# A helical minibinder against the sulfur carrier subunit of molybdopterin synthase

The target is the sulfur carrier subunit of molybdopterin synthase from Pseudomonadota. Its site is a largely hydrophobic face of strands and loops, bordered by charged side chains.

Target sequence: MLSLVYFAWVREAIGRDEERIERPAPGTTVAALIAALAARGGAYAEAFGQPDKLRAALDQRFVPLDSPIGEARELAIFPPVTGG

Starting binder, 72 residues: SEAEREARILAAMADYVEEQVEALGGDPYLMELIEIARELIRNAGDRRARRLASILLRILYNHVEEEIARLR

Computed backbone of the complex, before any changes:
Amino acid sequence: MLSLVYFAWVREAIGRDEERIERPAPGTTVAALIAALAARGGAYAEAFGQPDKLRAALDQRFVPLDSPIGEARELAIFPPVTGG
Amino acid sequence: SEAEREARILAAMADYVEEQVEALGGDPYLMELIEIARELIRNAGDRRARRLASILLRILYNHVEEEIARLR
């Protein structure tokens, strides 16, 4: 299982602090997972529709969005604070 | 209480991280994330808020320690 943790207006838009999902296929990047979440529609599309403006941390370390999720157990997703 | 003890630990961590971010140049994005963590600490009676604050502060801690290591 992979834990997704949401902060700030992402958390407010989704309506939950975190959720657990099945681990994605090997080699899946953070960006690809965010795109899959956005494809759910509704609040997910609103929150994750511009993924290049988000920041992410795997196992409590900031990573570029093109980083593979690998064996990480936790993905934190942050909104941009200023345009980005 | 345990919630109060955890809140004090989290506040001390926030103080440390803030000091390091300021010493590293005071990146406004990181400063705003620290404020988010402090808002969560203000709601420390809620165990979910304490968990979220801990996650966020550990992310910030790891970041500042990596930046400090690069400057040595």
């Amino acid at each position: 299982m992979l834990s997704l943790v949401y902060f700030a207006w992402v958390r407010e838009a989704i309506g939950r602090d975190e959720e657990r999902i099945e681990r994605p296929a090997p080699g899946t990047t953070v960006a690809a997972l965010i795109a899959a979440l956005a494809a759910r529609g509704g609040a997910y599309a609103e929150a994750f529709g511009q993924p290049d403006k988000l920041r992410a941390a795997l196992d409590q370390r900031f990573v570029p969005l093109d980083s593979p999720i690998g064996e990480a157990r936790e993905l934190a997703i942050f909104p941009p604070v200023t345009g980005g | 209480s345990e919630a109060e003890r955890e809140a004090r630990i989290l506040a001390a961590m926030a103080d440390y991280v803030e000091e390091q971010v300021e010493a590293l140049g005071g990146d406004p994005y990181l400063m705003e994330l620290i404020e988010i963590a402090r808002e969560l600490i203000r709601n420390a009676g809620d165990r979910r808020a304490r968990r979220l604050a801990s996650i966020l502060l550990r992310i910030l801690y790891n970041h500042v320690e990596e930046e400090i290591a690069r400057l040595r």

Binder helix 3 lies across target Phe7, Phe62 and Phe78, while helix 2 meets the target's tail around Pro79 and Val81. All structures and binding effects described here are computed rather than measured. Each mutant is made from, and compared with, the best design so far, called the template.

## Helix 3 and the aromatic patch

I59N replaces a binder isoleucine that rests against target Ala57, Gln60, Phe62 and Phe78. The predicted effect is strongly negative. No reliable bound arrangement emerges, perhaps because a polar amide is a poor match for this mostly nonpolar spot.

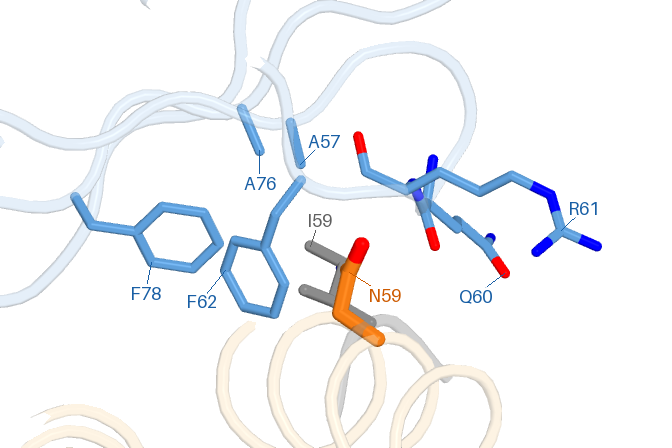
I59N, with the old side chain in gray, the new in orange, and target residues including Ala57, Gln60, Phe62 and Phe78 in blue. The close-ups each come from a single predicted structure, whose polar contacts are dashed; only those that persist from model to model count as bonds in the text.

I59T puts threonine among the same target neighbors. This mutant comes out ahead in the prediction and becomes the template. Thr59 keeps target Gln60, Phe62 and Phe78 but gives up Ala57. Binder Leu33, Ile36 and Leu60 now reach target Phe78, Ala8 and Phe62, respectively, while binder Glu32 leaves target Val81. A smaller side chain that retains isoleucine's beta branch may let both helices settle closer.

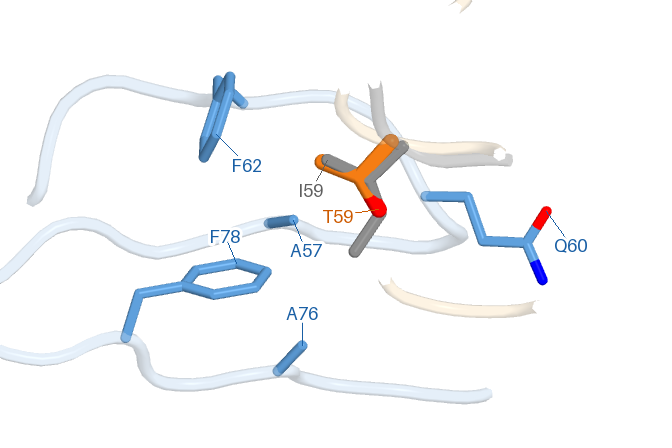
I59T among target Ala57, Gln60, Phe62 and Phe78.

T59M lengthens the side chain facing target Gln60, Phe62 and Phe78. It is far inferior by the score, and the binder cannot be placed with confidence. Since isoleucine is accommodated and methionine is not, shape probably matters more than hydrophobicity alone.

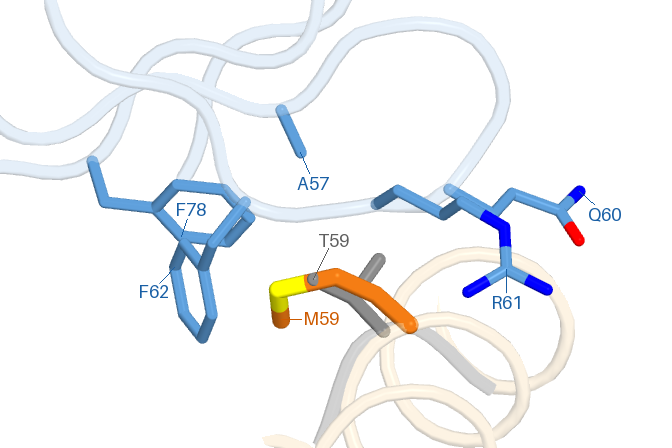
T59M beside target Gln60, Phe62 and Phe78.

L56F and L60V together alter two binder leucines, the first touching target Phe7 and Phe78, the second target Phe62. The pair falls far behind in the prediction. Phe56 keeps both partners, but Val60 loses its contact, and helix 2 gives up contacts with target Phe7, Ala8 and Pro79 while regaining one with Val81. Crowding at 56 or lost reach at 60 could be responsible.

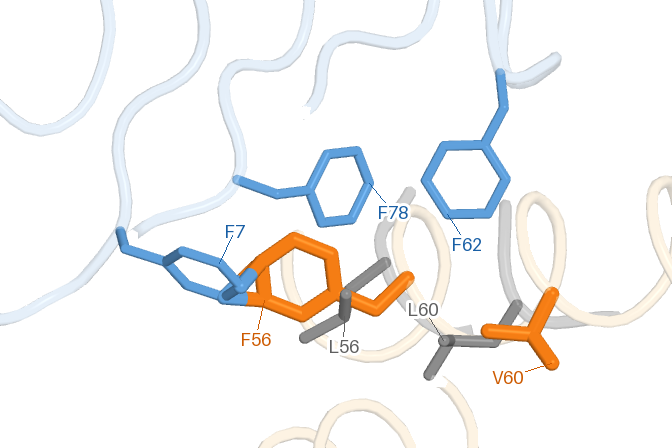
L56F and L60V with target Phe7, Phe62 and Phe78.

I9A changes a helix 1 residue with no stable target contact, and the accompanying L52R replaces a leucine lying against target Phe7 and Asp17. The predicted effect is positive, and both changes enter the template. Arg52 retains that packing, adds a salt bridge to Asp17 and hydrogen-bonds to the backbone of target Tyr6. These gains plausibly outweigh the nearby positive charge of target Arg11, although Ala9 may also contribute.

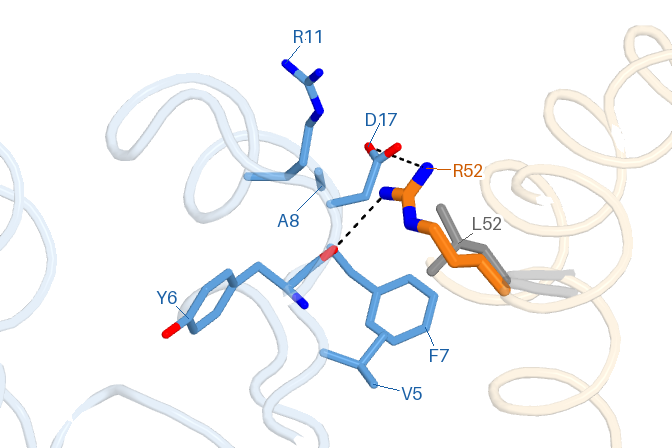
L52R near target Tyr6, Phe7, Arg11 and Asp17.

## The target's tail and the Gln60 loop

E32N replaces a binder glutamate that hydrogen-bonds to target Thr82. The mutant is level with the template by the score and is not kept. Asn32 has no lasting target contact, suggesting that the bond is worth little.

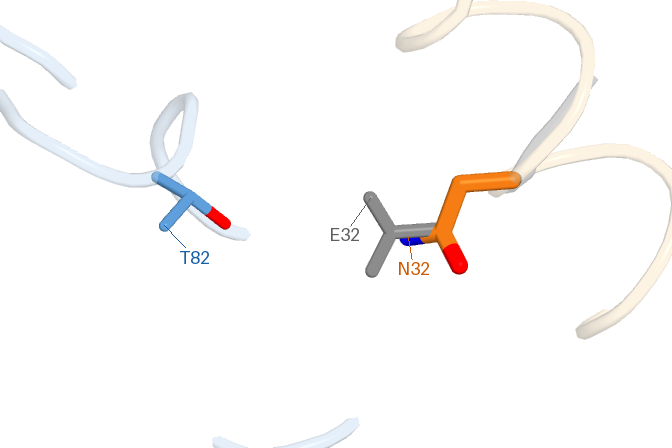
E32N next to target Thr82.

R58K exchanges one positive side chain for another where the binder leans on target Gln60. The predicted effect is neutral, so Arg58 stays. Lysine makes the same contact, and the guanidinium group appears unnecessary.

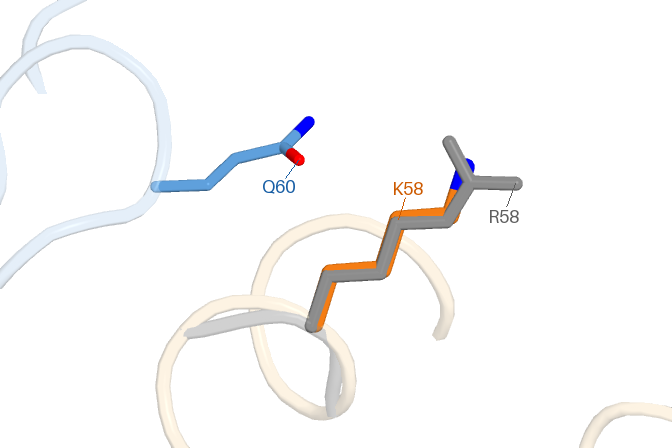
R58K alongside target Gln60.

E32S and E35A remove two negative charges from helix 2, where Glu32 bonds to target Thr82 and Glu35 has no regular target partner. The prediction is essentially unchanged, and the template stands. Neither new residue engages the target, which again suggests a dispensable hydrogen bond.

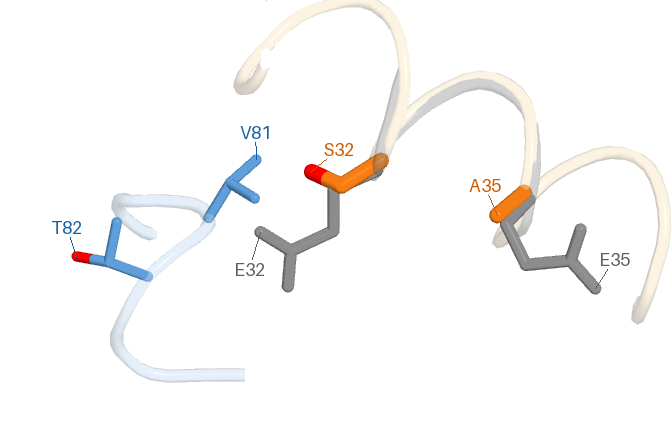
E32S and E35A with target Val81 and Thr82.

E66K reverses the charge of a binder residue that forms a salt bridge with target Arg61. It comes out about even in the prediction and is set aside. Lys66 makes no persistent contact and may simply turn toward solvent, avoiding repulsion.

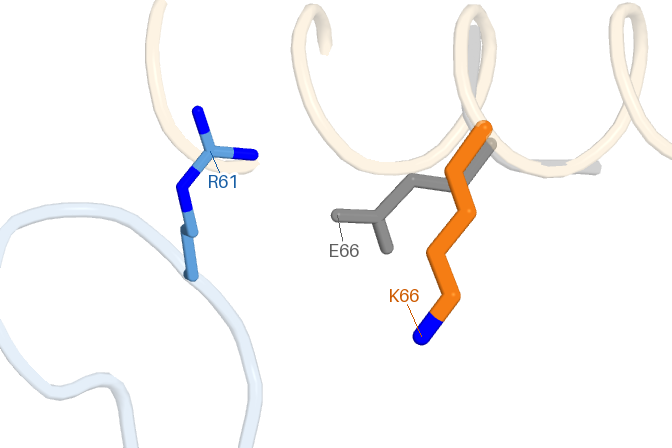
E66K and target Arg61.

Y29W enlarges a binder ring that lies against target Arg55 and Val81 and hydrogen-bonds to the backbone of Pro79. By the score it is neither superior nor inferior, so Tyr29 remains. Tryptophan preserves these interactions and also reaches target Phe62 and Pro80. The contacts do not explain why this brings no gain.

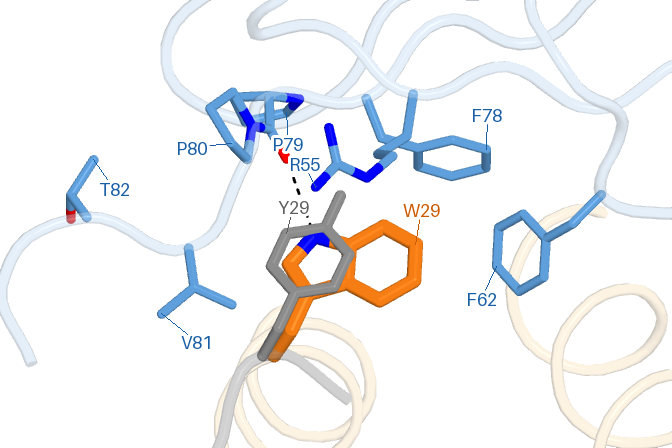
Y29W among target Arg55, Phe62, Pro79, Pro80 and Val81.

## Packing around target Phe7 and Phe78

L40V shortens a helix 2 leucine that touches target Phe7. The predicted effect is negative. Val40 no longer holds that contact, so leucine's extra length is probably needed to cover the ring.

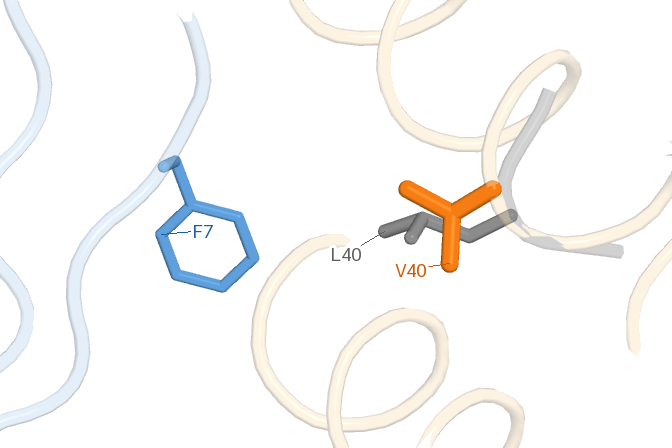
L40V beside target Phe7.

I55R introduces a charge where binder isoleucine meets target Val5, Phe7 and Glu74. The mutant is inferior by the score. The new arginine forms salt bridges with target Glu18 and Glu74 but leaves Phe7. Binder Leu40, Arg51 and Thr59 also lose target Phe7, Glu74 and Phe78, respectively. The new charge pairs apparently cannot repay the lost packing.

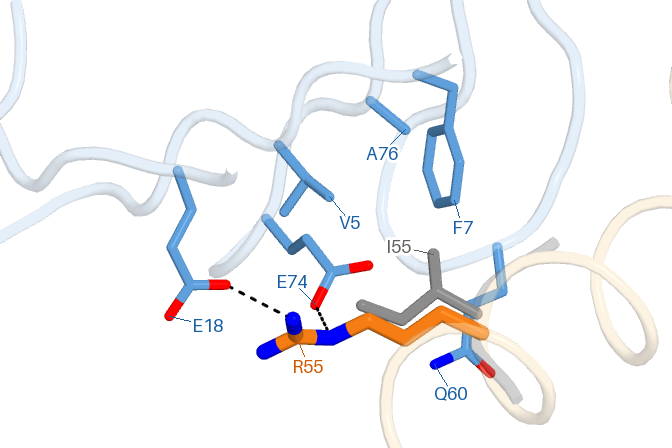
I55R with target Val5, Phe7, Glu18 and Glu74.

T59Y places an aromatic ring where binder threonine contacts target Gln60, Phe62 and Phe78. It lands far behind in the prediction, with no dependable model of the complex. Tyrosine is likely too bulky for a site that seems to prefer compact, beta-branched residues.

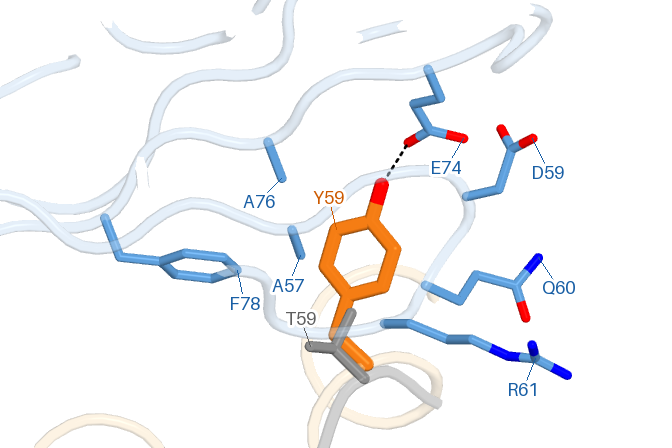
T59Y amid target Ala57, Gln60, Ala76 and Phe78.

L33G removes a helix 2 side chain resting on target Phe78 and Pro79. Its predicted effect is negative. Gly33 offers no stable contact, and binder Leu40 and Thr59 slip off target Phe7 and Phe78, respectively. Both the missing bulk and glycine's tendency to loosen helices may contribute.

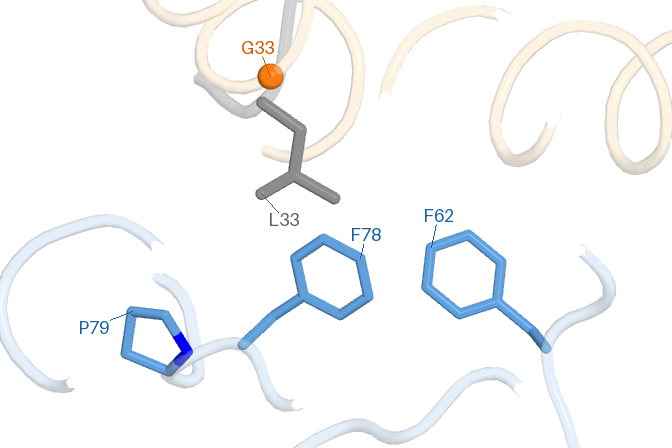
L33G near target Phe62, Phe78 and Pro79.

## Helix 3 and the charged borders

R51K and R52H alter neighboring binder arginines. Arg51 pairs with target Glu18 and Glu74, while Arg52 contacts target Tyr6, Phe7 and Asp17. The mutant roughly ties with the template in the prediction and is not adopted. Lys51 keeps only the Glu18 bridge. His52 lies against target Val5, Phe7, Asp17 and Glu18 and hydrogen-bonds to Arg11, and binder Arg48 gains a bridge to target Glu18. Gains and losses may cancel.

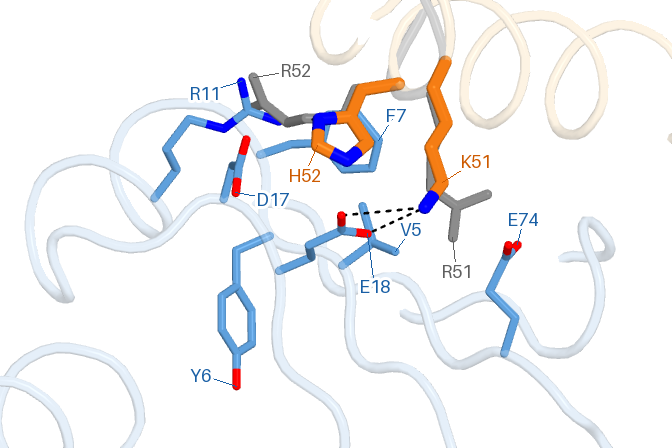
R51K and R52H with target Phe7, Arg11, Asp17, Glu18 and Glu74.

E66Q neutralizes the binder glutamate paired with target Arg61. The predicted effect is negligible, and Glu66 is retained. Gln66 has no consistent target contact. Together with the lysine result, this suggests that the bridge adds little.

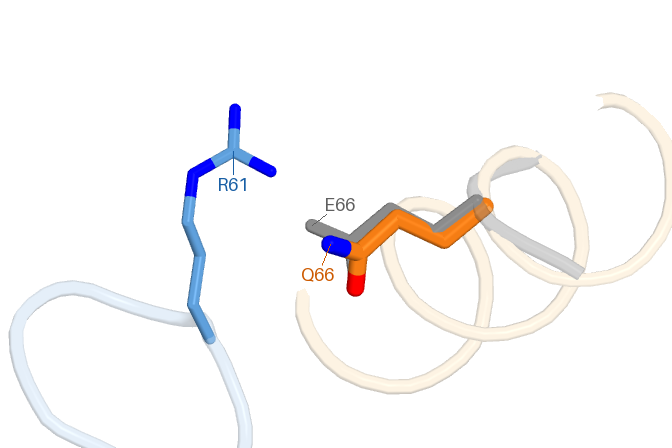
E66Q next to target Arg61.

I55H puts a polar ring in place of the binder isoleucine touching target Val5, Phe7 and Glu74. It comes out behind in the prediction. Histidine keeps those neighbors and adds target Gln60, yet binder Leu40, Arg51 and Thr59 lose the same contacts as with I55R. Isoleucine seems to seat the surrounding interface better than either polar replacement.

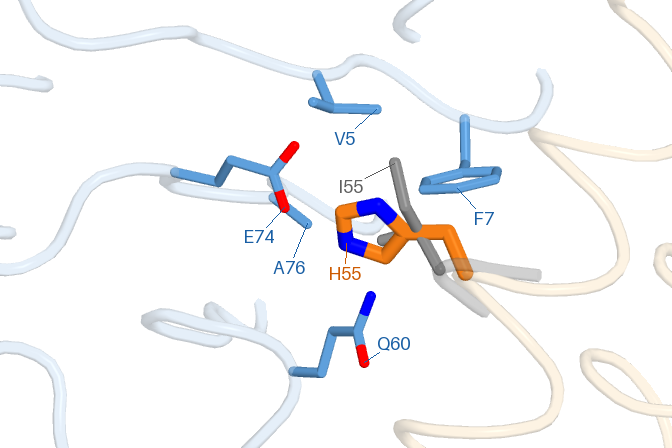
I55H among target Val5, Phe7, Gln60 and Glu74.

R48S shortens a binder arginine that only grazes target Asp17. The mutant is superior by the score and becomes the template. Ser48 hydrogen-bonds to Asp17, binder Leu33 gains target Phe62, and binder Arg52 gains target Val5 while losing its bond to Tyr6. A short hydrogen-bond donor may fit here better than a long, mobile side chain.

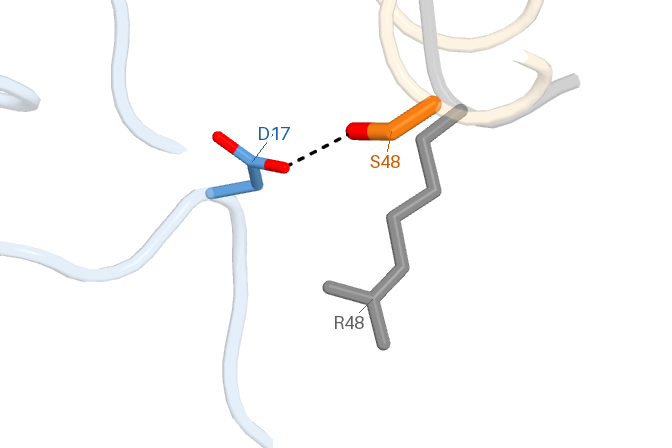
R48S beside target Asp17.

L33I alters the binder leucine on target Phe62 and Phe78, and in the same mutant R51H replaces the arginine bridging target Glu18 and Glu74. The predicted effect is large and negative. Ile33 retains only Phe62, while His51 merely brushes Glu18 and forms neither bridge. Lost packing, lost charge pairing or both could account for this.

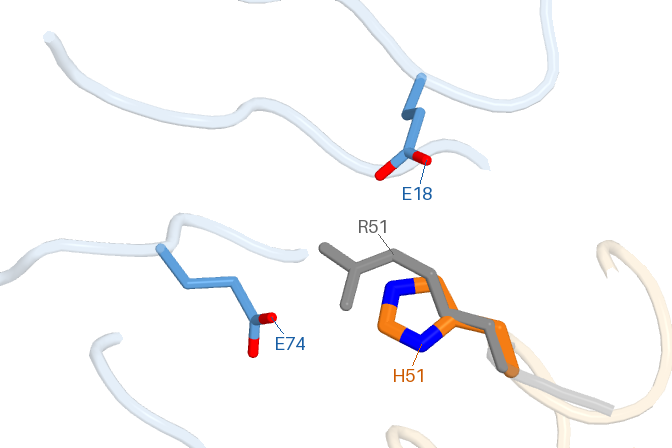
R51H with target Glu18 and Glu74.

## The whole interface

The best design in the series carries I9A, R48S, L52R and I59T. It is far superior to the start by the score, and its interface is predicted with confidence.

Final binder: SEAEREARALAAMADYVEEQVEALGGDPYLMELIEIARELIRNAGDRSARRRASILLRTLYNHVEEEIARLR

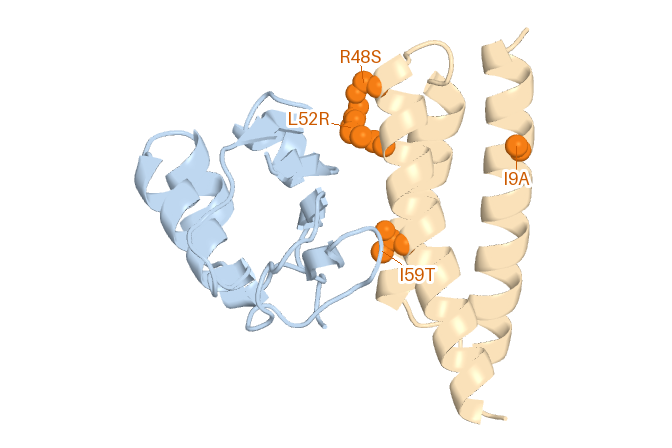
The final complex, with the target in pale blue, the binder in pale orange and side chains that differ from the start as orange spheres.

The predictions favor close aliphatic packing over target Phe7, Phe62 and Phe78, supplied by binder Leu33, Leu40, Ile55, Leu56 and Leu60. Binder position 59 does best with a small, beta-branched residue, threonine ranking above isoleucine. Along the acidic border of target Asp17, Glu18 and Glu74, the favored binder has a short hydrogen-bond donor at 48 and arginines at 51 and 52, though Lys51 with His52 is comparable in the Arg48 background. Tyrosine or tryptophan at binder position 29 suits the target's tail, and binder positions 32, 35, 58 and 66 tolerate the changes tried.

The predictions disfavor asparagine, methionine or tyrosine at 59, shorter side chains at 33 or 40, and arginine or histidine at 55, as well as the pairs L56F with L60V and L33I with R51H. They favor new polar contacts where the packing over the target's aromatic patch stays intact.